# Shaping a nanobody against a helix-turn-helix protein

The starting design is a nanobody that rests its CDR1 and CDR2 loops against a largely helical surface of a helix-turn-helix protein from Roseibium alexandrii.

Target sequence: MASSPQHKRDADYTKRKRQEAGRYVRRLRIENDLTQVKLAEAVGIKYYTFITQIESGKGRVPPEGLRDWAIALKVDPVEFAWNMLSFYDPETYDVLKIDRLSKKERVNATGRKEE

Starting nanobody: QVQLVESGGGLVQPGGSLRLSCAASGSDVEFRSHGWYRQAPGKQRELVAHILVAGPTDYADSVKGRFTISRDNAKNTVYLQMNSLKPEDTAVYYCNEGRGGGFWLEGLGDSRSSSWGQGTQVTVSS

Numbering is sequential along each chain, with no antibody scheme. CDR1 forms salt bridges with target R27 and E31, CDR2 lies against target N83, S86 and Y93, and CDR3 touches target W82. All structures and outcomes here are computational estimates, and none has been measured.

Each step edits the current lead, the best design so far. Residues belong to the nanobody unless marked as the target's.

## The CDR1 and CDR2 patches

What follows from F31→L and W104→F, where F31 lies against target R23, Y24 and R27, and W104 against target W82?

The pair is predicted to be helpful and becomes the current lead. L31 keeps target R27, F104 touches target W82 and R100, and E30 gains a salt bridge to target R27. Smaller side chains may let the loops settle differently.

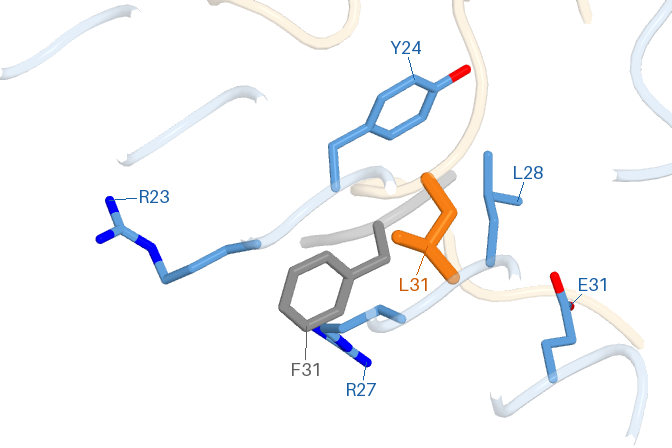
F31→L near target R23, Y24 and R27, with the old side chain gray, the new one orange and target residues blue. The close-ups each come from a single predicted structure, whose polar contacts are dashed; some don't hold up in repeat predictions, and the text doesn't count them.

How do E30→M and L52→W fare, replacing that salt bridge and a leucine resting on target Y93?

They are predicted to be very harmful, and no reliable pose emerges. Lost charge or added bulk could be responsible.

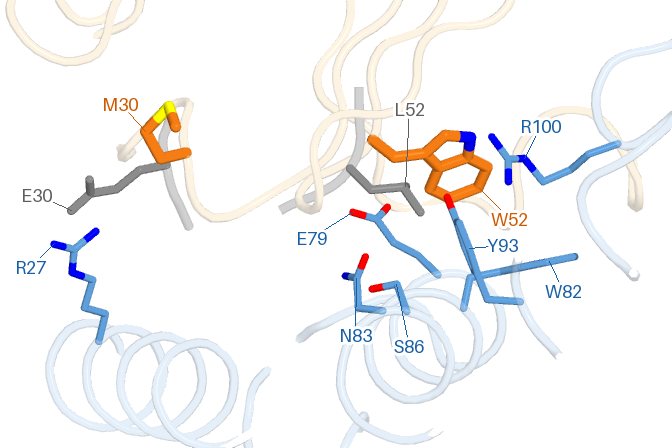
L52→W and E30→M, with target R27, N83 and Y93.

P56 meets target S86 and Y93, and F104 meets target W82 and R100. What do P56→G and F104→S do?

The result is computed to be strongly unfavorable. The nanobody cannot be placed with confidence, perhaps because both edits remove nonpolar surface and glycine loosens CDR2.

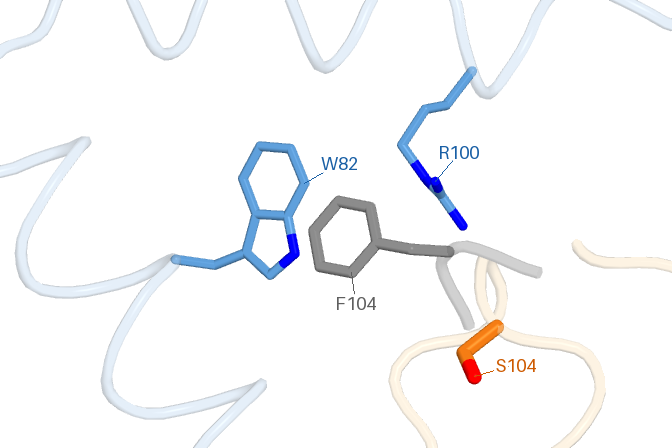
F104→S laid onto the earlier design's pose, beside target W82 and R100.

What about P56→D, at the same spot by target S86 and Y93, with G102→D, where glycine has no lasting contact?

This is predicted to be highly advantageous, and both edits carry forward. D56 hydrogen-bonds to target Y93 and forms a salt bridge with target K97, while D102 finds no stable partner. As the pose moves, backbone hydrogen bonds link D28 to target E31 and G100 to target E79. The new charge pair is a plausible cause, though it is not tested alone.

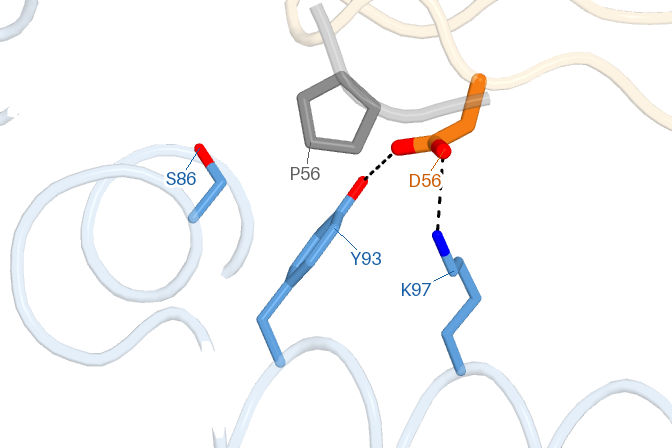
P56→D with target S86, Y93 and K97.

L31 now rests on target R27 and L28, and L105 grazes target V78. Do L31→I and L105→I matter?

They are predicted to be harmful. I31 adds target Y24 and I105 has no lasting contact, while S33 loses its backbone hydrogen bond to target E79. Branching nearer the backbone may disturb CDR1.

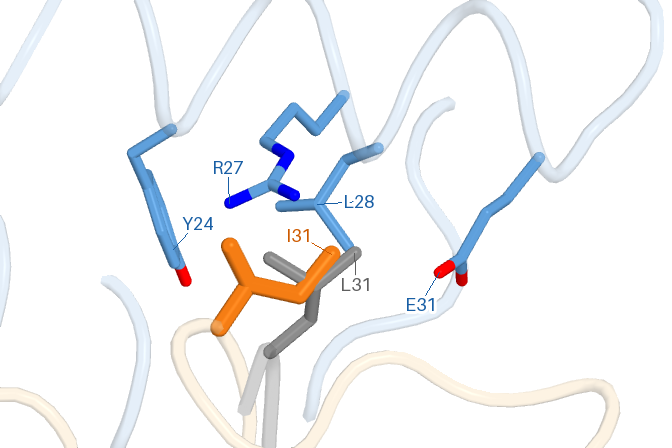
L31→I among target Y24, R27 and L28.

What happens with D56→N and F104→Y, when D56 engages target Y93 and K97, and F104 touches target W82 and Y93?

The step is predicted to be severely damaging. N56 hydrogen-bonds to target S86 and leans on target Y93, and Y104 keeps only target W82. Losing the salt bridge to target K97 probably contributes.

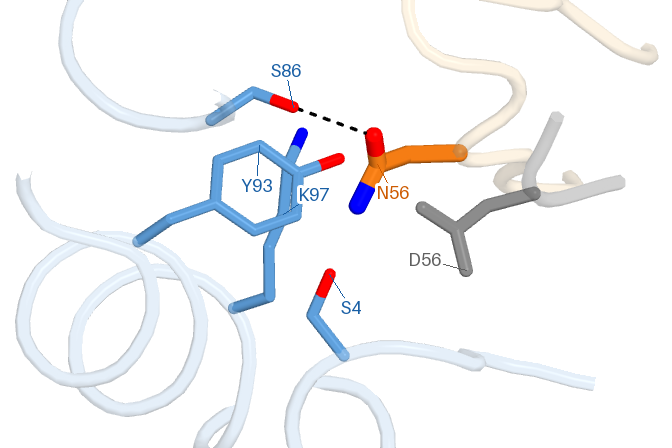
D56→N with target S86, Y93 and K97.

## Around the target's acidic patch and Y93

E30 pairs with target R27, and the G100 backbone bonds to target E79. How do E30→D and G100→H compare?

They are predicted to be tolerated, leaving the current lead in place. D30 retains the salt bridge, and H100 makes a backbone hydrogen bond with target D76, apparently an even exchange.

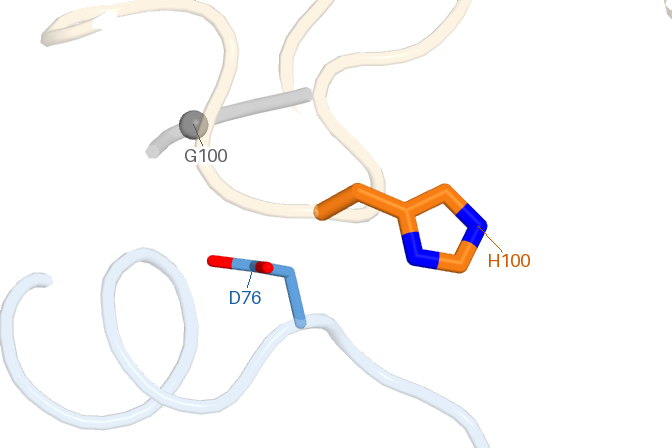
G100→H by target D76, with the old binder laid onto the new pose.

What comes of A54→T and G98→A, where A54 just brushes target S86 and Y93, and G98 brushes target D76 and E79?

This pair is computed to be unfavorable. T54 gains a hydrogen bond to target Y93, but A98 only skims target E79 and G100 loses its bond there. That loss may outweigh the gain.

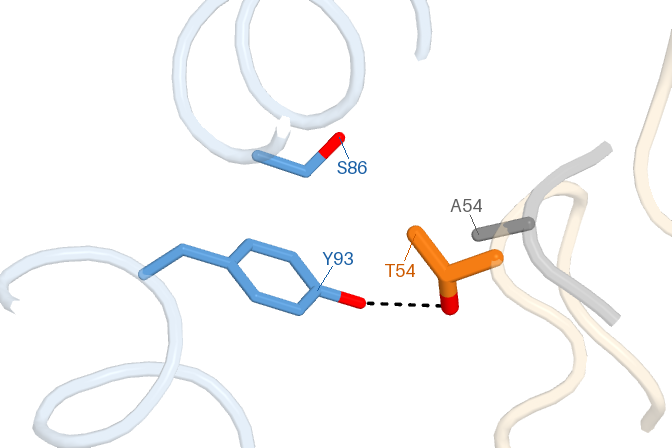
A54→T beside target S86 and Y93.

F104 sits on target W82 and Y93, while R112 has no regular partner. What is the effect of F104→M and R112→K?

The edits are predicted to be harmless but bring no clear gain and are not kept. M104 still touches target W82, and K112 stays unengaged. An aromatic ring seems dispensable at 104.

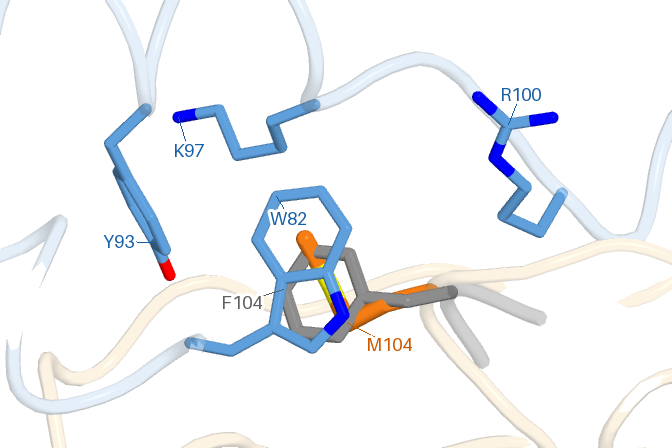
F104→M near target W82, Y93 and R100.

And D56→S with Y59→F, changing the partner of target Y93 and K97 and a tyrosine that grazes target K104?

Together they are predicted to be very harmful. S56 bonds to target S86 and rests on target Y93, and F59 skims target L101. The resemblance to N56 suggests that a neutral polar group cannot replace the charge.

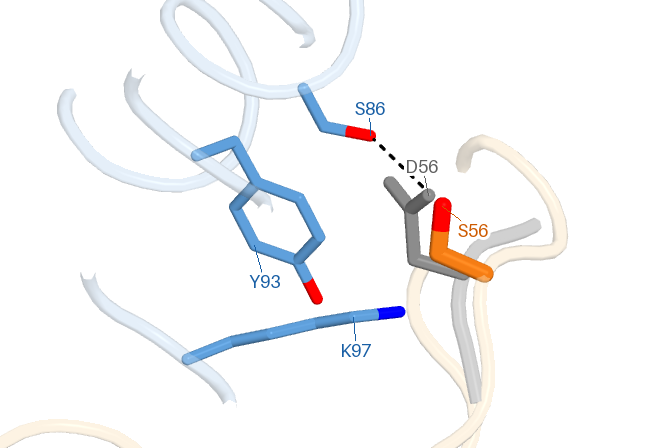
D56→S with target S86, Y93 and K97, the old binder laid onto the new pose.

G98 lies at the fringe of target D76 and E79, and L108 makes no consistent contact. What do G98→N and L108→R bring?

They are computed to be favorable and join the current lead. N98 hydrogen-bonds to target E79 as G100 lets go, and R108 finds no steady partner. L31 gains packing and a backbone bond with target Y24, and R32 reaches the backbone of target L73. The amide plausibly suits the acidic patch, though either edit could contribute.

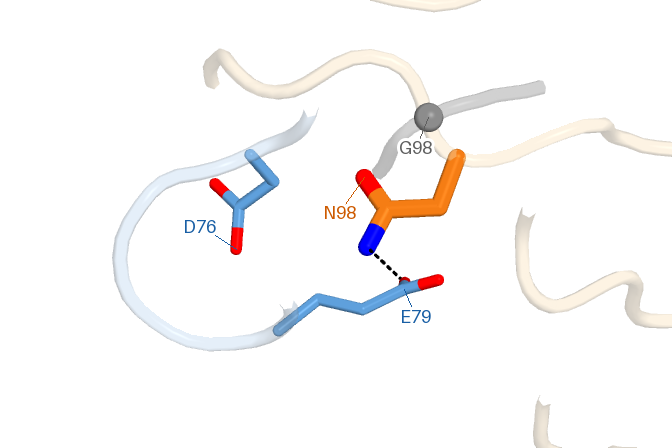
G98→N beside target D76 and E79.

## Around target Y24, E31 and N83

L52 now touches target R100, and V53 nestles against target Y24 and N83. How do L52→I and V53→P fare?

The pair is predicted to be severely damaging. I52 moves to target Y93 and P53 keeps valine's partners, but L31 loses target Y24. A reshaped CDR2 may pull CDR1 out of position.

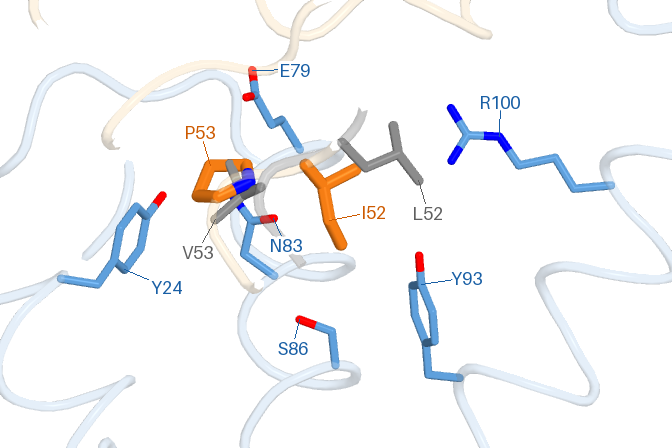
V53→P and L52→I with target Y24, N83, Y93 and R100.

What if V53→P, at target Y24 and N83, comes with D58→N, whose aspartate rests on target L101?

This is computed to be strongly unfavorable too. P53 keeps the same neighbors and N58 bonds to target Y93, but D28 and L31 lose their backbone bonds to the target. Proline, common to both steps, is the likelier cause.

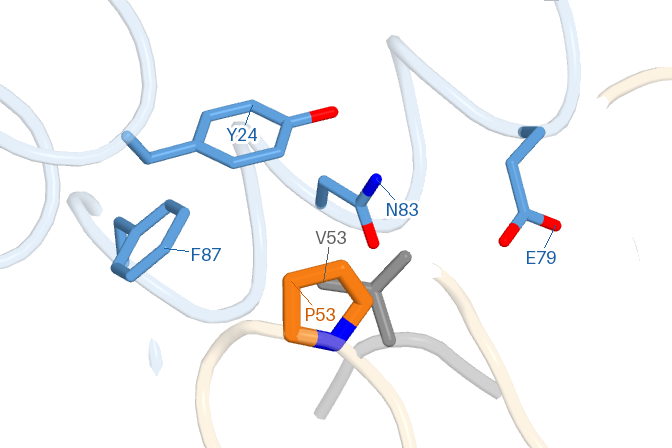
V53→P among target Y24, N83 and F87.

R32 forms a salt bridge with target E31 and bonds to the backbone of target L73 and K74, while N98 bonds to target E79. What follows from R32→Y and N98→T?

The step is predicted to be very harmful. Y32 offers only a hydrogen bond to target E31, and T98 hardly reaches target E79. Both seem poorer partners for these acids.

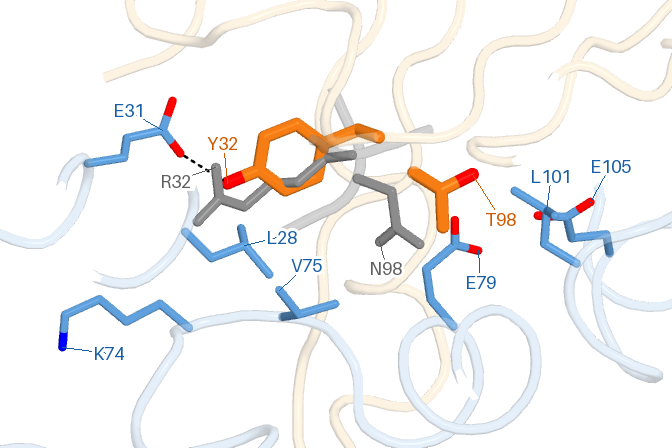
R32→Y and N98→T with target E31, K74 and E79.

What about L31→F and L52→G, where L31 fits against target Y24, R27 and L28, and L52 against target R100?

They are predicted to be highly damaging, with no dependable pose to explain why. The starting design accommodates F31, so stripping the side chain from 52 may matter more.

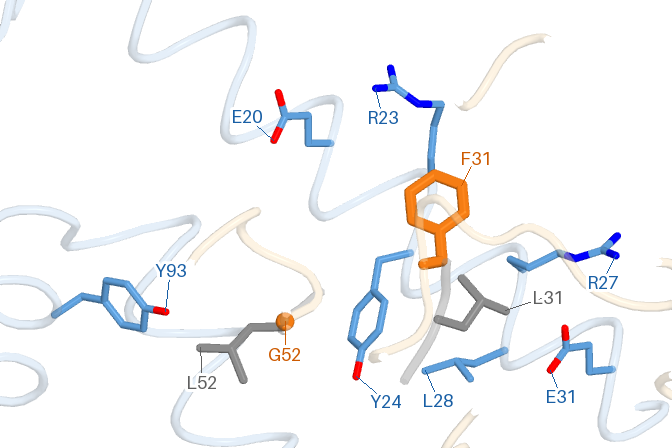
L31→F and L52→G with target Y24, R27, L28 and Y93.

How does R32→Y, replacing the partner of target E31, L73 and K74, fare alongside F104→I, where F104 now lacks a stable contact?

The outcome is computed to be strongly unfavorable. Y32 touches and hydrogen-bonds to target E31, and I104 meets target D76. Both tyrosine variants give up arginine's charge and reach, which probably matters.

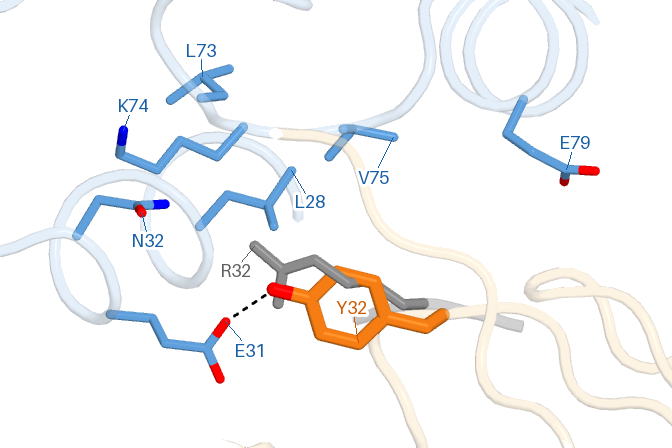
R32→Y near target E31, L73 and K74.

S33 holds target E79 through backbone and side-chain hydrogen bonds, and G101 brushes target D76. What do S33→F and G101→D do?

They are predicted to be very harmful, and the pose is uncertain. The ring may crowd a small polar site, and the new acid may repel the target's acidic patch.

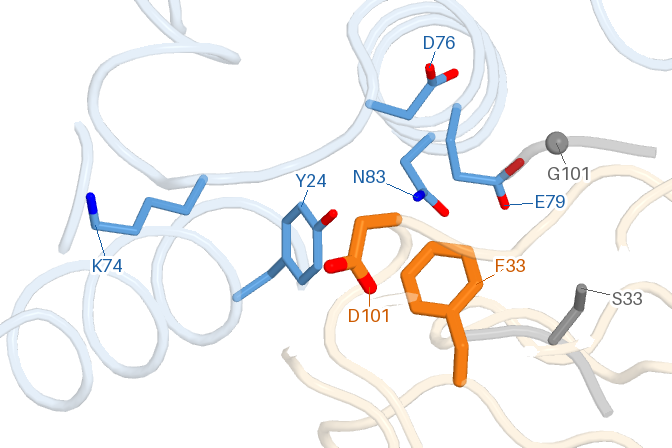
S33→F and G101→D with target D76, E79 and N83.

What results from V53→A and G100→T, with V53 against target Y24 and N83, and G100 just reaching target D76?

This is predicted to be severely damaging. A53 keeps only target Y24, T100 skims target E79, and CDR1 loses hydrogen bonds to target Y24, E31 and L73. Alanine may be too small, or CDR3 may need glycine's flexibility.

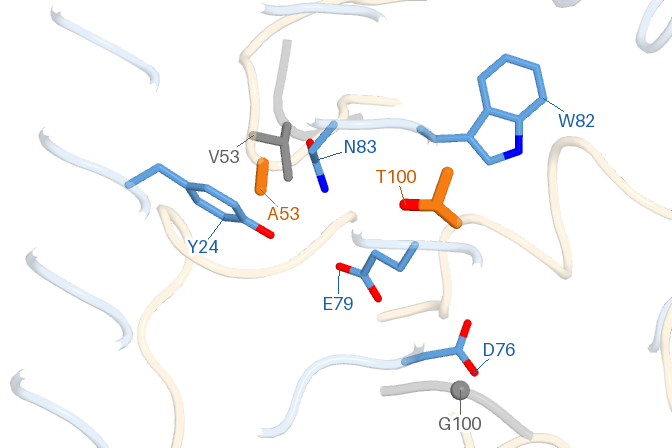
V53→A and G100→T with target Y24, D76, E79 and N83.

## The whole interface

The best design carries F31→L, P56→D, G98→N, G102→D, W104→F and L108→R. It is computed to be far more favorable than the start, with a confidently modelled interface.

Final nanobody: QVQLVESGGGLVQPGGSLRLSCAASGSDVELRSHGWYRQAPGKQRELVAHILVAGDTDYADSVKGRFTISRDNAKNTVYLQMNSLKPEDTAVYYCNENRGGDFFLEGRGDSRSSSWGQGTQVTVSS

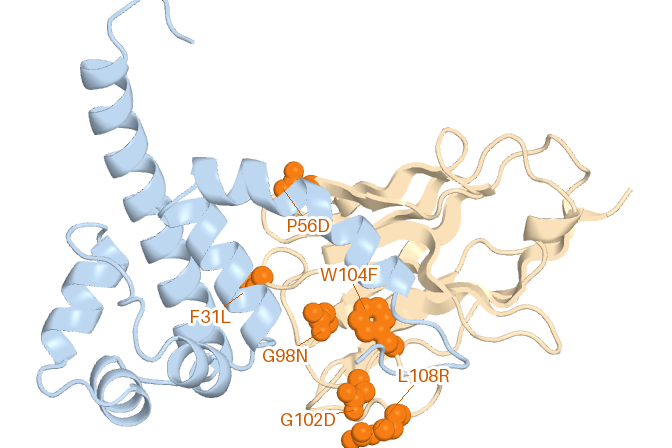
The final complex, with the target pale blue, the binder pale orange and side chains that differ from the start as orange spheres.

The predictions favor matched charges: aspartate at 56 for target K97 and Y93, arginine at 32 for target E31, and acids at 28 and 30 for target R27. They also favor compact hydrogen-bond donors, S33 and N98, facing target E79, and medium-sized nonpolar side chains, L31 and V53, around target Y24, with leucine at 52. Position 104 accepts phenylalanine or methionine, and the contacts show no clear role for D102 or R108.

Because the edits come in pairs, these assignments remain inferences. The predictions argue against neutralizing 32 or 56, putting large rings at 33 or 52, shrinking 52 or 53, and placing proline at 53.